# Substitutions in a minibinder against HxlR

The target is the HTH-type transcriptional activator HxlR from Weeksellaceae, and the sequence used here may be a single domain of it. The site is largely helical and mixes charged side chains with nonpolar ones.

Target sequence: MKKNEKKIEDCPIRRTFNVIGSKWRLLIIEIMRDEKKRYGELKRHIPDISEKVLNEELKILVKDGFLNKKSYPEVPPKVEYSLTDKGEKILPIIDSITVFAMEHMLYDDVSTPCINKEI

Starting design, a minibinder of 78 residues: SEIERIERFYEALVEIIRRFEKADLEAVIRELEAKGGDDPENIADAIERMEWITKLYKRVIMLLREKAEQRVEAVRAQ

Modelled complex:
């Protein structure tokens, strides 16, 4: 009985989109590809995200096991975020989406009628 | 040839990526100038962002080149 109410959420495709279907989550993960980041560094790399939304996104990513959050006892306190092993497995997915988008979705300004001719 | 068409296609995509990179770097410079571009902390922040932008677009270009090579090799295997 509970399964009927959760069928769509148990679908592997739907569960994936619940994680990566945010405007911000894949970008947040990409920013940390090579190194951990403090909150301020993340905010500076995404200037159009609100602090409320960034905090919410980071909280979800930590809760779901994609990010580590580490607090250092300093004055002022230092908080760093980094990818977990699970979070790092998203990076190849980002790469694939990026190539797909470049090949098929982002070149409306590039008209190539001569290239598309069959001569 | 088909190989030449594939190569021209991915070169055009790389040109688009370089225009995106230029636009993003220019936006960082405009933000720095708006904040008072002589503040050392603001300058250091801008440099960090520009370095990250450069790394990102270098990776995108690498991915496109790898894809182009795969498609050329698939044609040659026919």
């Amino acid at each position: 009985m509970k399964k009927n109410e959760k069928k769509i959420e148990d679908c592997p495709i739907r569960r994936t989109f619940n994680v990566i279907g945010s405007k911000w989550r894949l970008l947040i993960i990409e920013i940390m590809r090579d190194e951990k980041k403090r909150y301020g560094e993340l905010k500076r790399h995404i200037p159009d995200i609100s602090e409320k939304v960034l905090n919410e996104e980071l909280k979800i990513l930590v809760k779901d096991g994609f990010l580590n959050k580490k607090s250092y006892p300093e004055v002022p306190p230092k908080v760093e975020y980094s990818l977990t092993d699970k979070g790092e497995k998203i990076l190849p997915i980002i790469d694939s989406i990026t190539v797909f988008a470049m090949e098929h979705m982002l070149y409306d300004d590039v008209s190539t009628p001569c290239i598309n001719k069959e001569i | 040839s088909e190989i030449e068409r594939i190569e021209r296609f991915y070169e055009a995509l790389v040109e688009i990526i370089r225009r995106f990179e230029k636009a993003d770097l220019e936006a960082v410079i405009r933000e720095l100038e708006a904040k008072g571009g002589d503040d050392p902390e603001n300058i250091a922040d801008a440099i960090e962002r520009m370095e990250w932008i450069t790394k990102l677009y270098k990776r995108v270009i690498m991915l496109l080149r790898e894809k182009a090579e795969q498609r050329v090799e698939a044609v040659r295997a026919q």

At the start, helix 1 of the binder lies against the target around Met102 and Glu103. Helix 2 runs from target Arg44 and His45, past Glu30, Ile31 and Arg33, to the stretch between Asp95 and Glu103.

All structures here are computed, and effects on binding are estimated from those models rather than measured. Each trial makes one substitution in the incumbent, the best binder design so far.

## The edge of helix 1 and the middle of helix 2

What happens when the first trial changes binder arginine 5 to histidine?

Predicted binding is essentially unchanged, and the starting design remains the incumbent. Position 5 lies near the beginning of helix 1, where neither side chain keeps a lasting contact with the target. Binder Ile16 loses touch with target Val110, at no apparent cost.

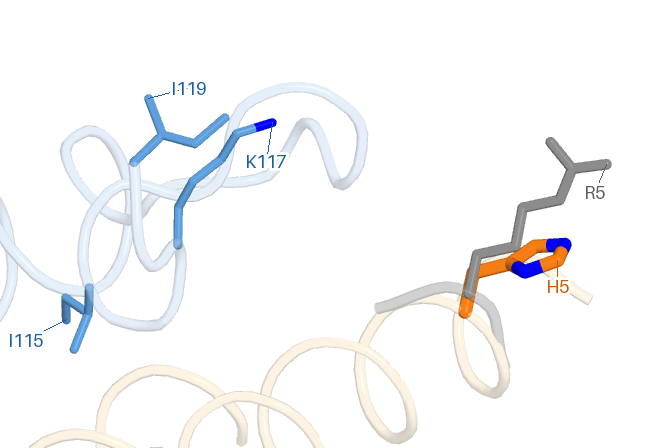
Binder arginine 5 to histidine, with the old side chain in gray, the new one in orange, and target Ile115, Lys117 and Ile119 in blue. In every panel, a dashed line is a polar contact in that particular model; a bond that most other predictions lack is treated as absent in the text.

In helix 2, what is the effect of changing leucine 56 to tyrosine?

The substitution is predicted to strengthen binding greatly, and this variant becomes the incumbent. Both side chains rest against target Glu30. Elsewhere, binder Lys55 gains a salt bridge to target Asp34, while binder Ile16 leaves target Val110. Since position 56 keeps the same partner, a plausible reading is that the broad aromatic ring covers the glutamate's carbon chain better than leucine does.

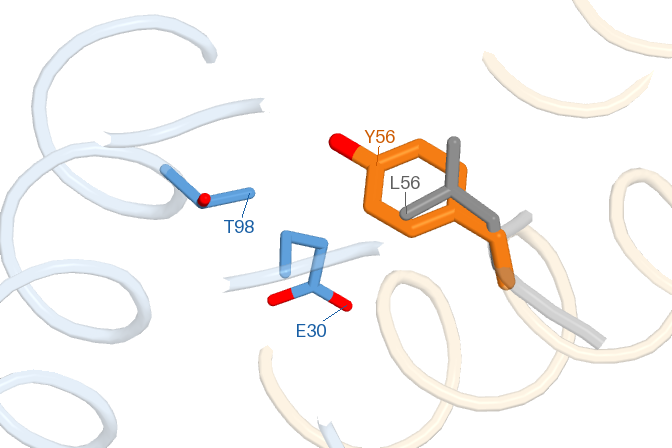
Binder leucine 56 to tyrosine, beside target Glu30 and Thr98.

With Tyr56 carried forward, how does the binder respond to changing arginine 59 to glutamine?

It underperforms the incumbent by a wide margin in silico. Binder Arg59 forms a salt bridge with target Asp95 and lies against target Arg33, even though both arginines are positive. Glutamine would relieve that repulsion, but it is shorter and has no charge to offer the aspartate. The variant cannot be placed reliably on the target, so blaming the missing salt bridge is an inference.

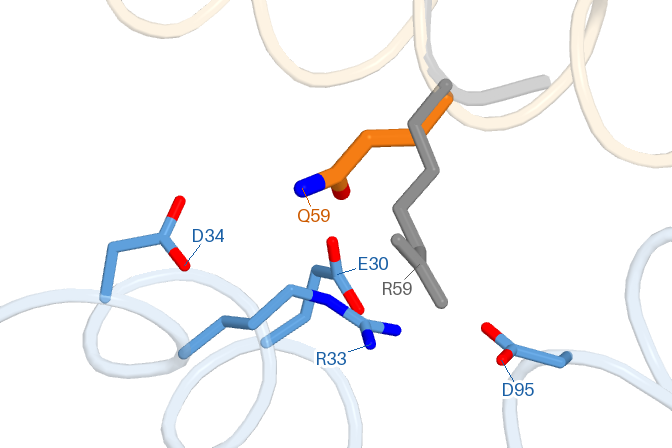
Binder arginine 59 to glutamine, overlaid on the incumbent's pose, with target Glu30, Arg33, Asp34 and Asp95.

What comes of exchanging one aromatic residue for another, tryptophan 52 to tyrosine?

This is predicted to impair binding, so tryptophan stays. In the incumbent, binder Trp52 spans target Glu30, Ile31 and His45. Tyrosine still meets Ile31 and His45 but no longer reaches Glu30, which suggests that a single ring is too small to cover the whole patch.

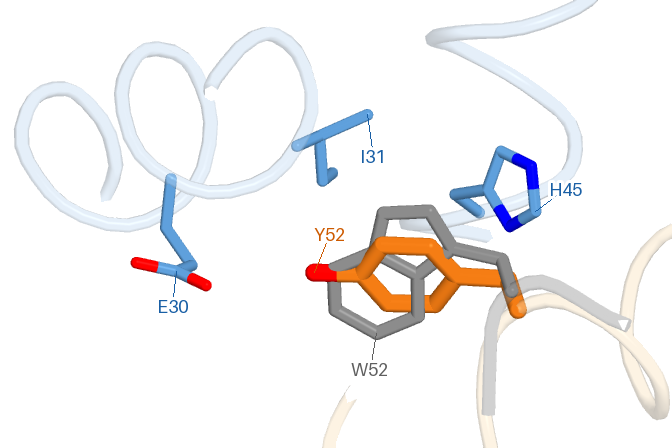
Binder tryptophan 52 to tyrosine, with target Glu30, Ile31 and His45.

## The later turns of each helix

How does changing phenylalanine 20 to arginine, in helix 1, affect the design?

It is predicted to diminish binding and is not kept. Binder Phe20 leans on target Leu106, whereas the arginine lies against target Tyr107, and the binder shifts. Binder Arg49 loses its packing and backbone hydrogen bond with target Arg44. Binder Glu48 gains a salt bridge to target Lys37 but also nears the negative Glu35, and binder Lys67 meets target Val99. The new contacts apparently do not repay the loss of a nonpolar pairing and the looser hold on Arg44.

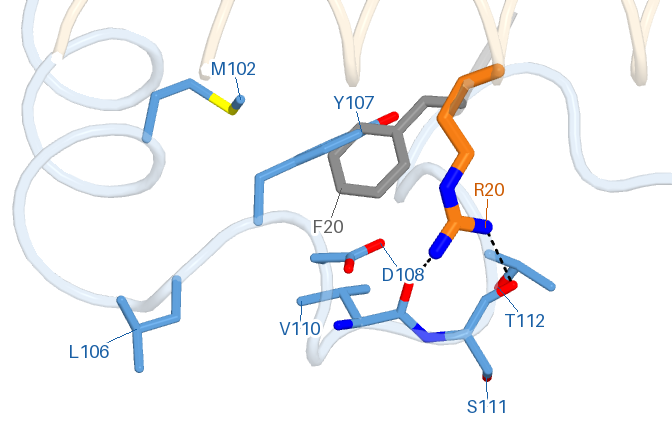
Binder phenylalanine 20 to arginine, with target residues including Met102, Leu106 and Tyr107.

What does a charge reversal in helix 2, arginine 65 to glutamate, do?

The variant underperforms in silico, and the incumbent stands. Neither residue has a steady partner on the target, so direct contacts do not explain the result. Elsewhere, binder Glu48 loses its salt bridge to target Arg44, while binder Ile16 regains target Val110. The effect may be indirect, perhaps through the binder's overall charge.

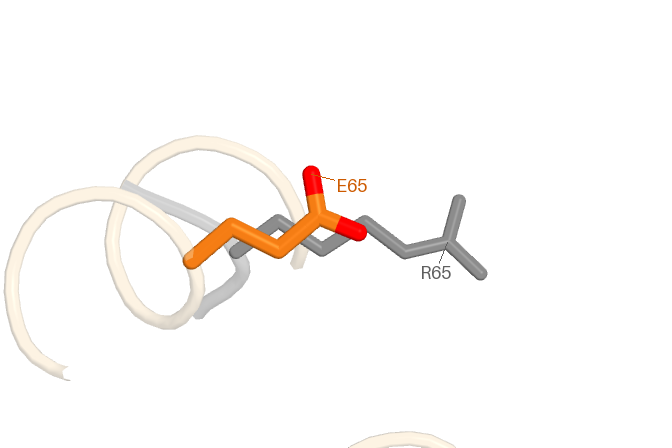
Binder arginine 65 to glutamate, with no target residue near enough to be drawn.

## Along the contact face of helix 2

Suppose a trial changes arginine 59 to tryptophan. How does the design fare?

The substitution is predicted to weaken binding severely, and Arg59 is retained. No dependable model of the complex emerges. Tryptophan offers plenty of surface to lay against target Arg33, but it cannot form the salt bridge to target Asp95. Glutamine and tryptophan differ widely in size and polarity, so their shared lack of positive charge is the likeliest explanation.

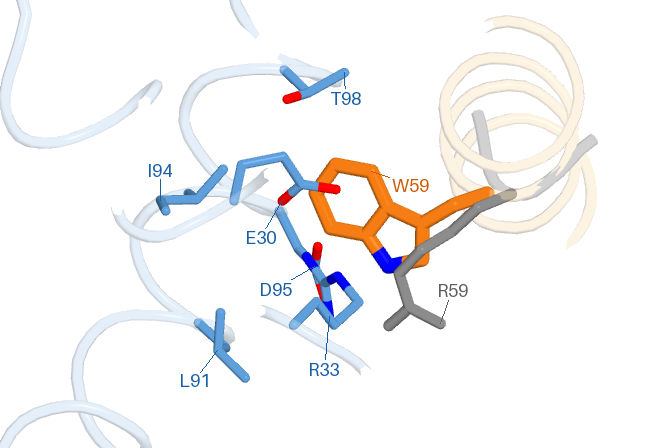
Binder arginine 59 to tryptophan, overlaid on the incumbent's pose, with target residues including Arg33, Ile94 and Asp95.

What follows from changing tryptophan 52 to isoleucine?

This variant badly underperforms in silico and is set aside. Its position on the target is too uncertain for contacts to be read. Isoleucine is nonpolar, but it is short and branched, and probably cannot stretch across target Glu30, Ile31 and His45 as the flat indole of tryptophan does. Hydrophobicity alone seems insufficient here.

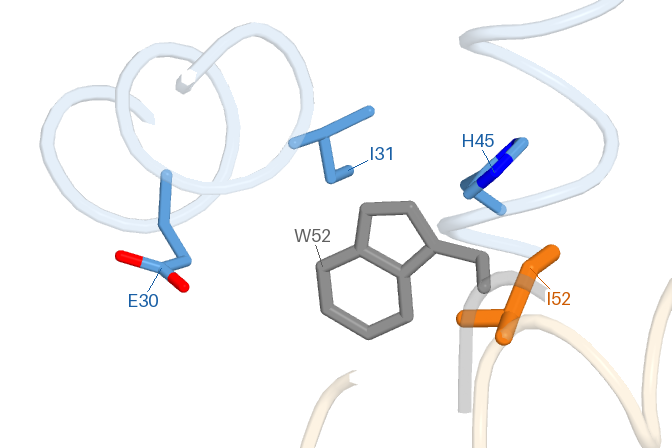
Binder tryptophan 52 to isoleucine, beside target Glu30, Ile31 and His45.

How much difference does one carbon make, in changing leucine 64 to valine?

The change is predicted to impair binding sharply, so leucine stays. Both residues touch target Met102, and binder Lys67 even gains a contact with target Val99, so the contacts do not account for the loss. Valine may fill the space less snugly, and its branching next to the backbone generally suits a helix less well.

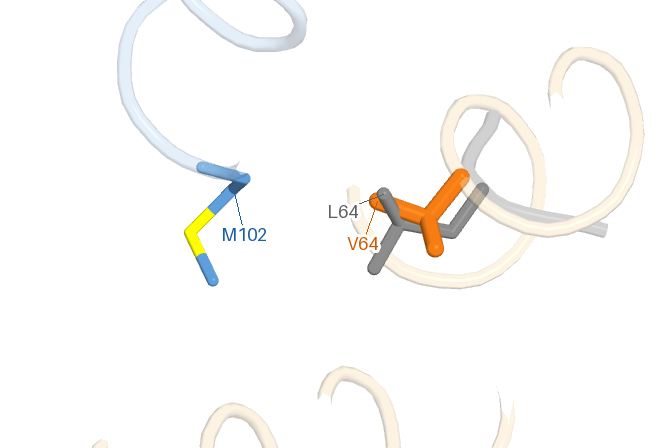
Binder leucine 64 to valine, next to target Met102.

What is the result of changing tyrosine 56 to histidine?

Histidine is predicted to diminish binding greatly, and Tyr56 remains. The new ring still lies against target Glu30 and adds a hydrogen bond to it. Binder Glu48 trades its salt bridge with target Arg44 for one with target Lys37 and a hydrogen bond to target His45, while binder Leu64 picks up target Val99. With both leucine and histidine far behind tyrosine, the larger ring probably matters more than a hydrogen bond to Glu30, though the rearrangement around Glu48 may contribute.

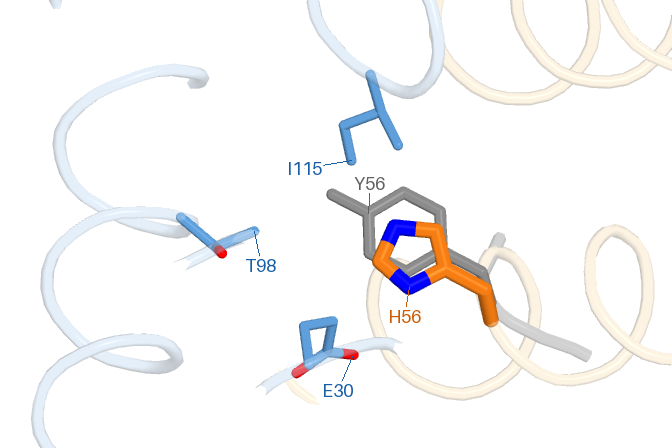
Binder tyrosine 56 to histidine, with target Glu30, Thr98 and Ile115.

And what of changing leucine 64 to tyrosine?

In silico the variant underperforms by a large margin, leaving the incumbent in place. Binder Leu64 sits against target Met102, but with tyrosine the prediction settles on no trustworthy arrangement. The ring may be too bulky, or its hydroxyl poorly suited to a nonpolar neighbor. Together with the valine trial, this suggests a narrow tolerance for size and shape.

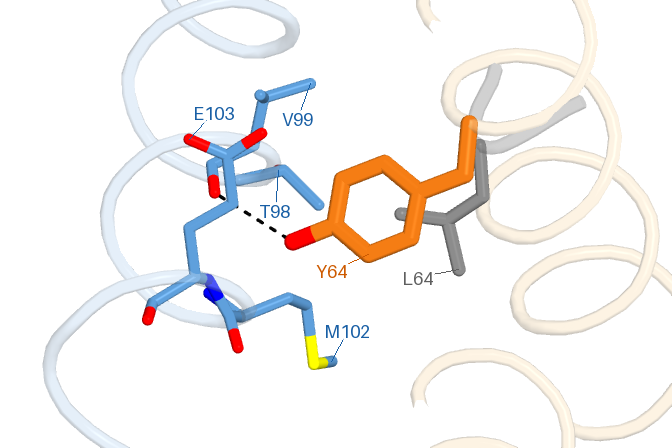
Binder leucine 64 to tyrosine, with target Thr98, Val99, Met102 and Glu103.

Early in helix 2, what happens on changing aspartate 45 to histidine?

The substitution is predicted to improve binding, and the variant becomes the incumbent. Binder Asp45 both rests against target Arg44 and forms a salt bridge with it, whereas the histidine keeps only the packing. Farther away, binder Tyr10 now presses against target Glu103, and binder Lys67 against target Val99. An imidazole ring can stack on arginine's flat guanidinium group, and the lost salt bridge may be dispensable because binder Glu48 also pairs with Arg44.

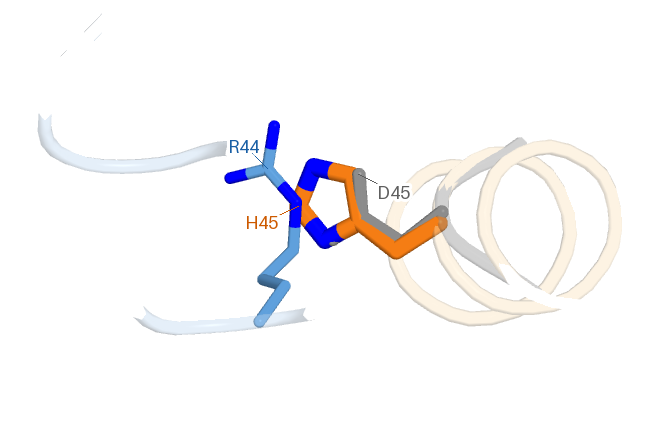
Binder aspartate 45 to histidine, beside target Arg44.

In a binder now carrying His45 and Tyr56, what does changing tryptophan 52 to asparagine do?

It is predicted to weaken binding drastically and is dropped. In this incumbent, binder Trp52 covers target Glu30, Ile31 and His45 and also makes a hydrogen bond to the backbone of Ile31. The asparagine variant has no convincing placement. Asparagine can donate a hydrogen bond too, but it presumably lacks the reach and surface needed, in keeping with the other smaller residues tried here.

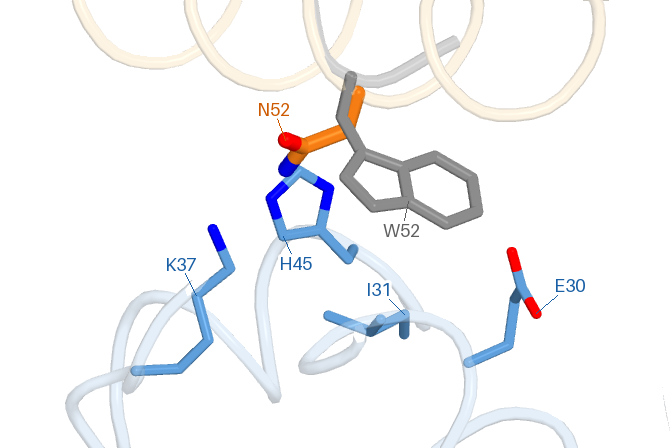
Binder tryptophan 52 to asparagine, overlaid on the incumbent's pose, with target Glu30, Ile31, Lys37 and His45.

## Helix 1, facing target Met102 and Ile115

What is the effect of trimming leucine 13 to alanine?

The trimmed variant underperforms in silico, so Leu13 is kept. The leucine nestles against target Met102 and Glu103, while alanine holds no lasting contact. Binder Lys67 also goes from a salt bridge with target Glu103 to simple packing against it. A methyl group appears too short to cross the gap at this position.

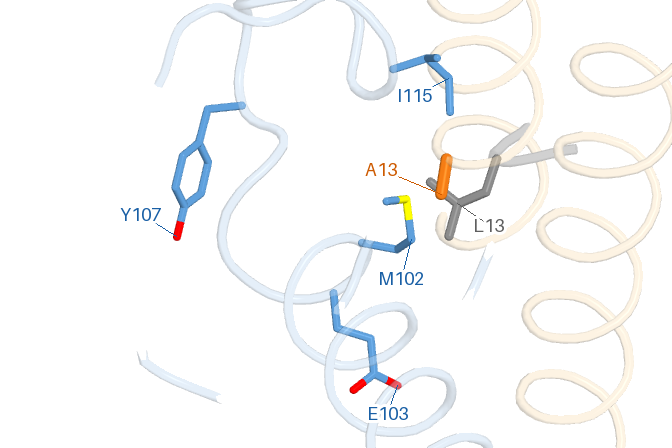
Binder leucine 13 to alanine, with target Met102, Glu103, Tyr107 and Ile115.

One helical turn along, what is the effect of trimming isoleucine 17 to alanine?

This substitution is predicted to boost binding, and it joins His45 and Tyr56 in the incumbent. Binder Ile17 lies against target Met102, whereas alanine only grazes it, and the binder shifts on the target. A reduced contact does not itself explain a gain. One possibility is that the bulky isoleucine acts as a wedge, and removing it lets the neighboring side chains settle better.

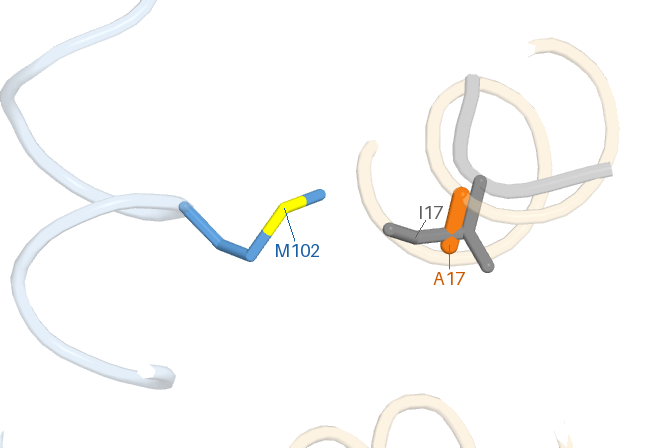
Binder isoleucine 17 to alanine, next to target Met102.

How does changing arginine 8 to valine compare with that design?

The two perform about equally in silico, and the incumbent is unchanged. Binder Arg8 only brushes target Ile115, and valine has no steady contact at all. Such a marginal interaction seems to contribute little.

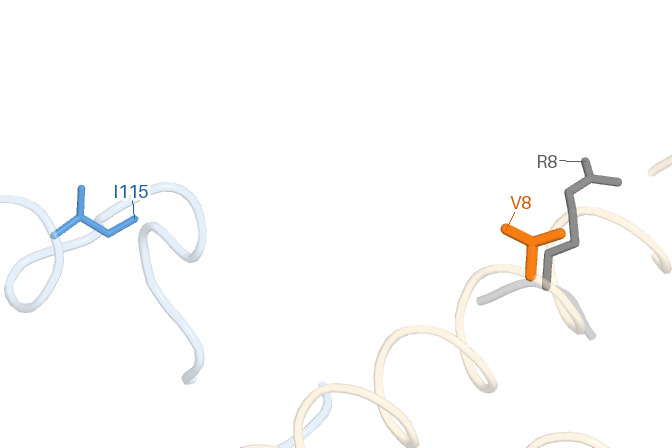
Binder arginine 8 to valine, near target Ile115.

## The interface as a whole

The best design carries three substitutions: isoleucine 17 to alanine, aspartate 45 to histidine and leucine 56 to tyrosine. It far outperforms the starting design in silico, and its interface is predicted with confidence.

Final sequence: SEIERIERFYEALVEIARRFEKADLEAVIRELEAKGGDDPENIAHAIERMEWITKYYKRVIMLLREKAEQRVEAVRAQ

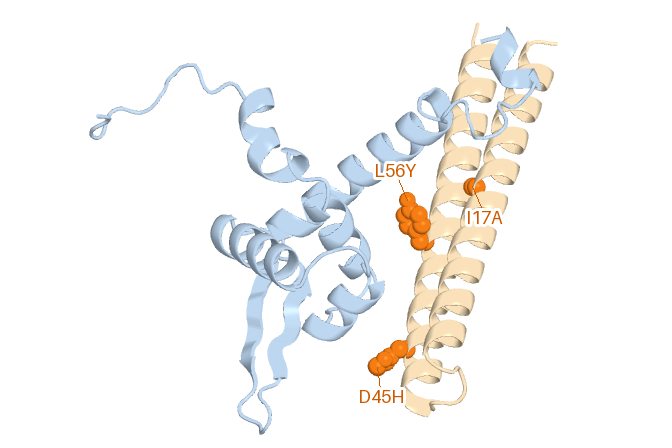
The final complex, with the target in pale blue, the binder in pale orange, and the side chains that differ from the start as orange spheres.

The predictions favor a binder whose helix 2 presents large aromatic side chains: tryptophan at 52, across target Glu30, Ile31 and His45, and tyrosine at 56, against Glu30. They also favor arginine at 59, paired with target Asp95, and leucine at 64, fitted to target Met102. At binder position 45, histidine is preferred to aspartate beside target Arg44, which keeps a salt bridge to binder Glu48.

On helix 1, the favored pattern is nonpolar bulk at Leu13 and Phe20, around target Met102 and Leu106, with a small alanine at 17. Binder positions 5 and 8 are indifferent to the substitutions tried. Binder Tyr10, Arg49, Val60, Leu63 and Lys67 are among the other residues that meet the target, but no trial tests them directly.

The predictions argue against smaller side chains at binder positions 13, 52 and 56, neutral ones at 59, valine or tyrosine at 64, arginine at 20 and glutamate at 65. Overall they favor side chains that match the local shape of the target, and an added hydrogen bond or salt bridge does not by itself promise stronger predicted binding.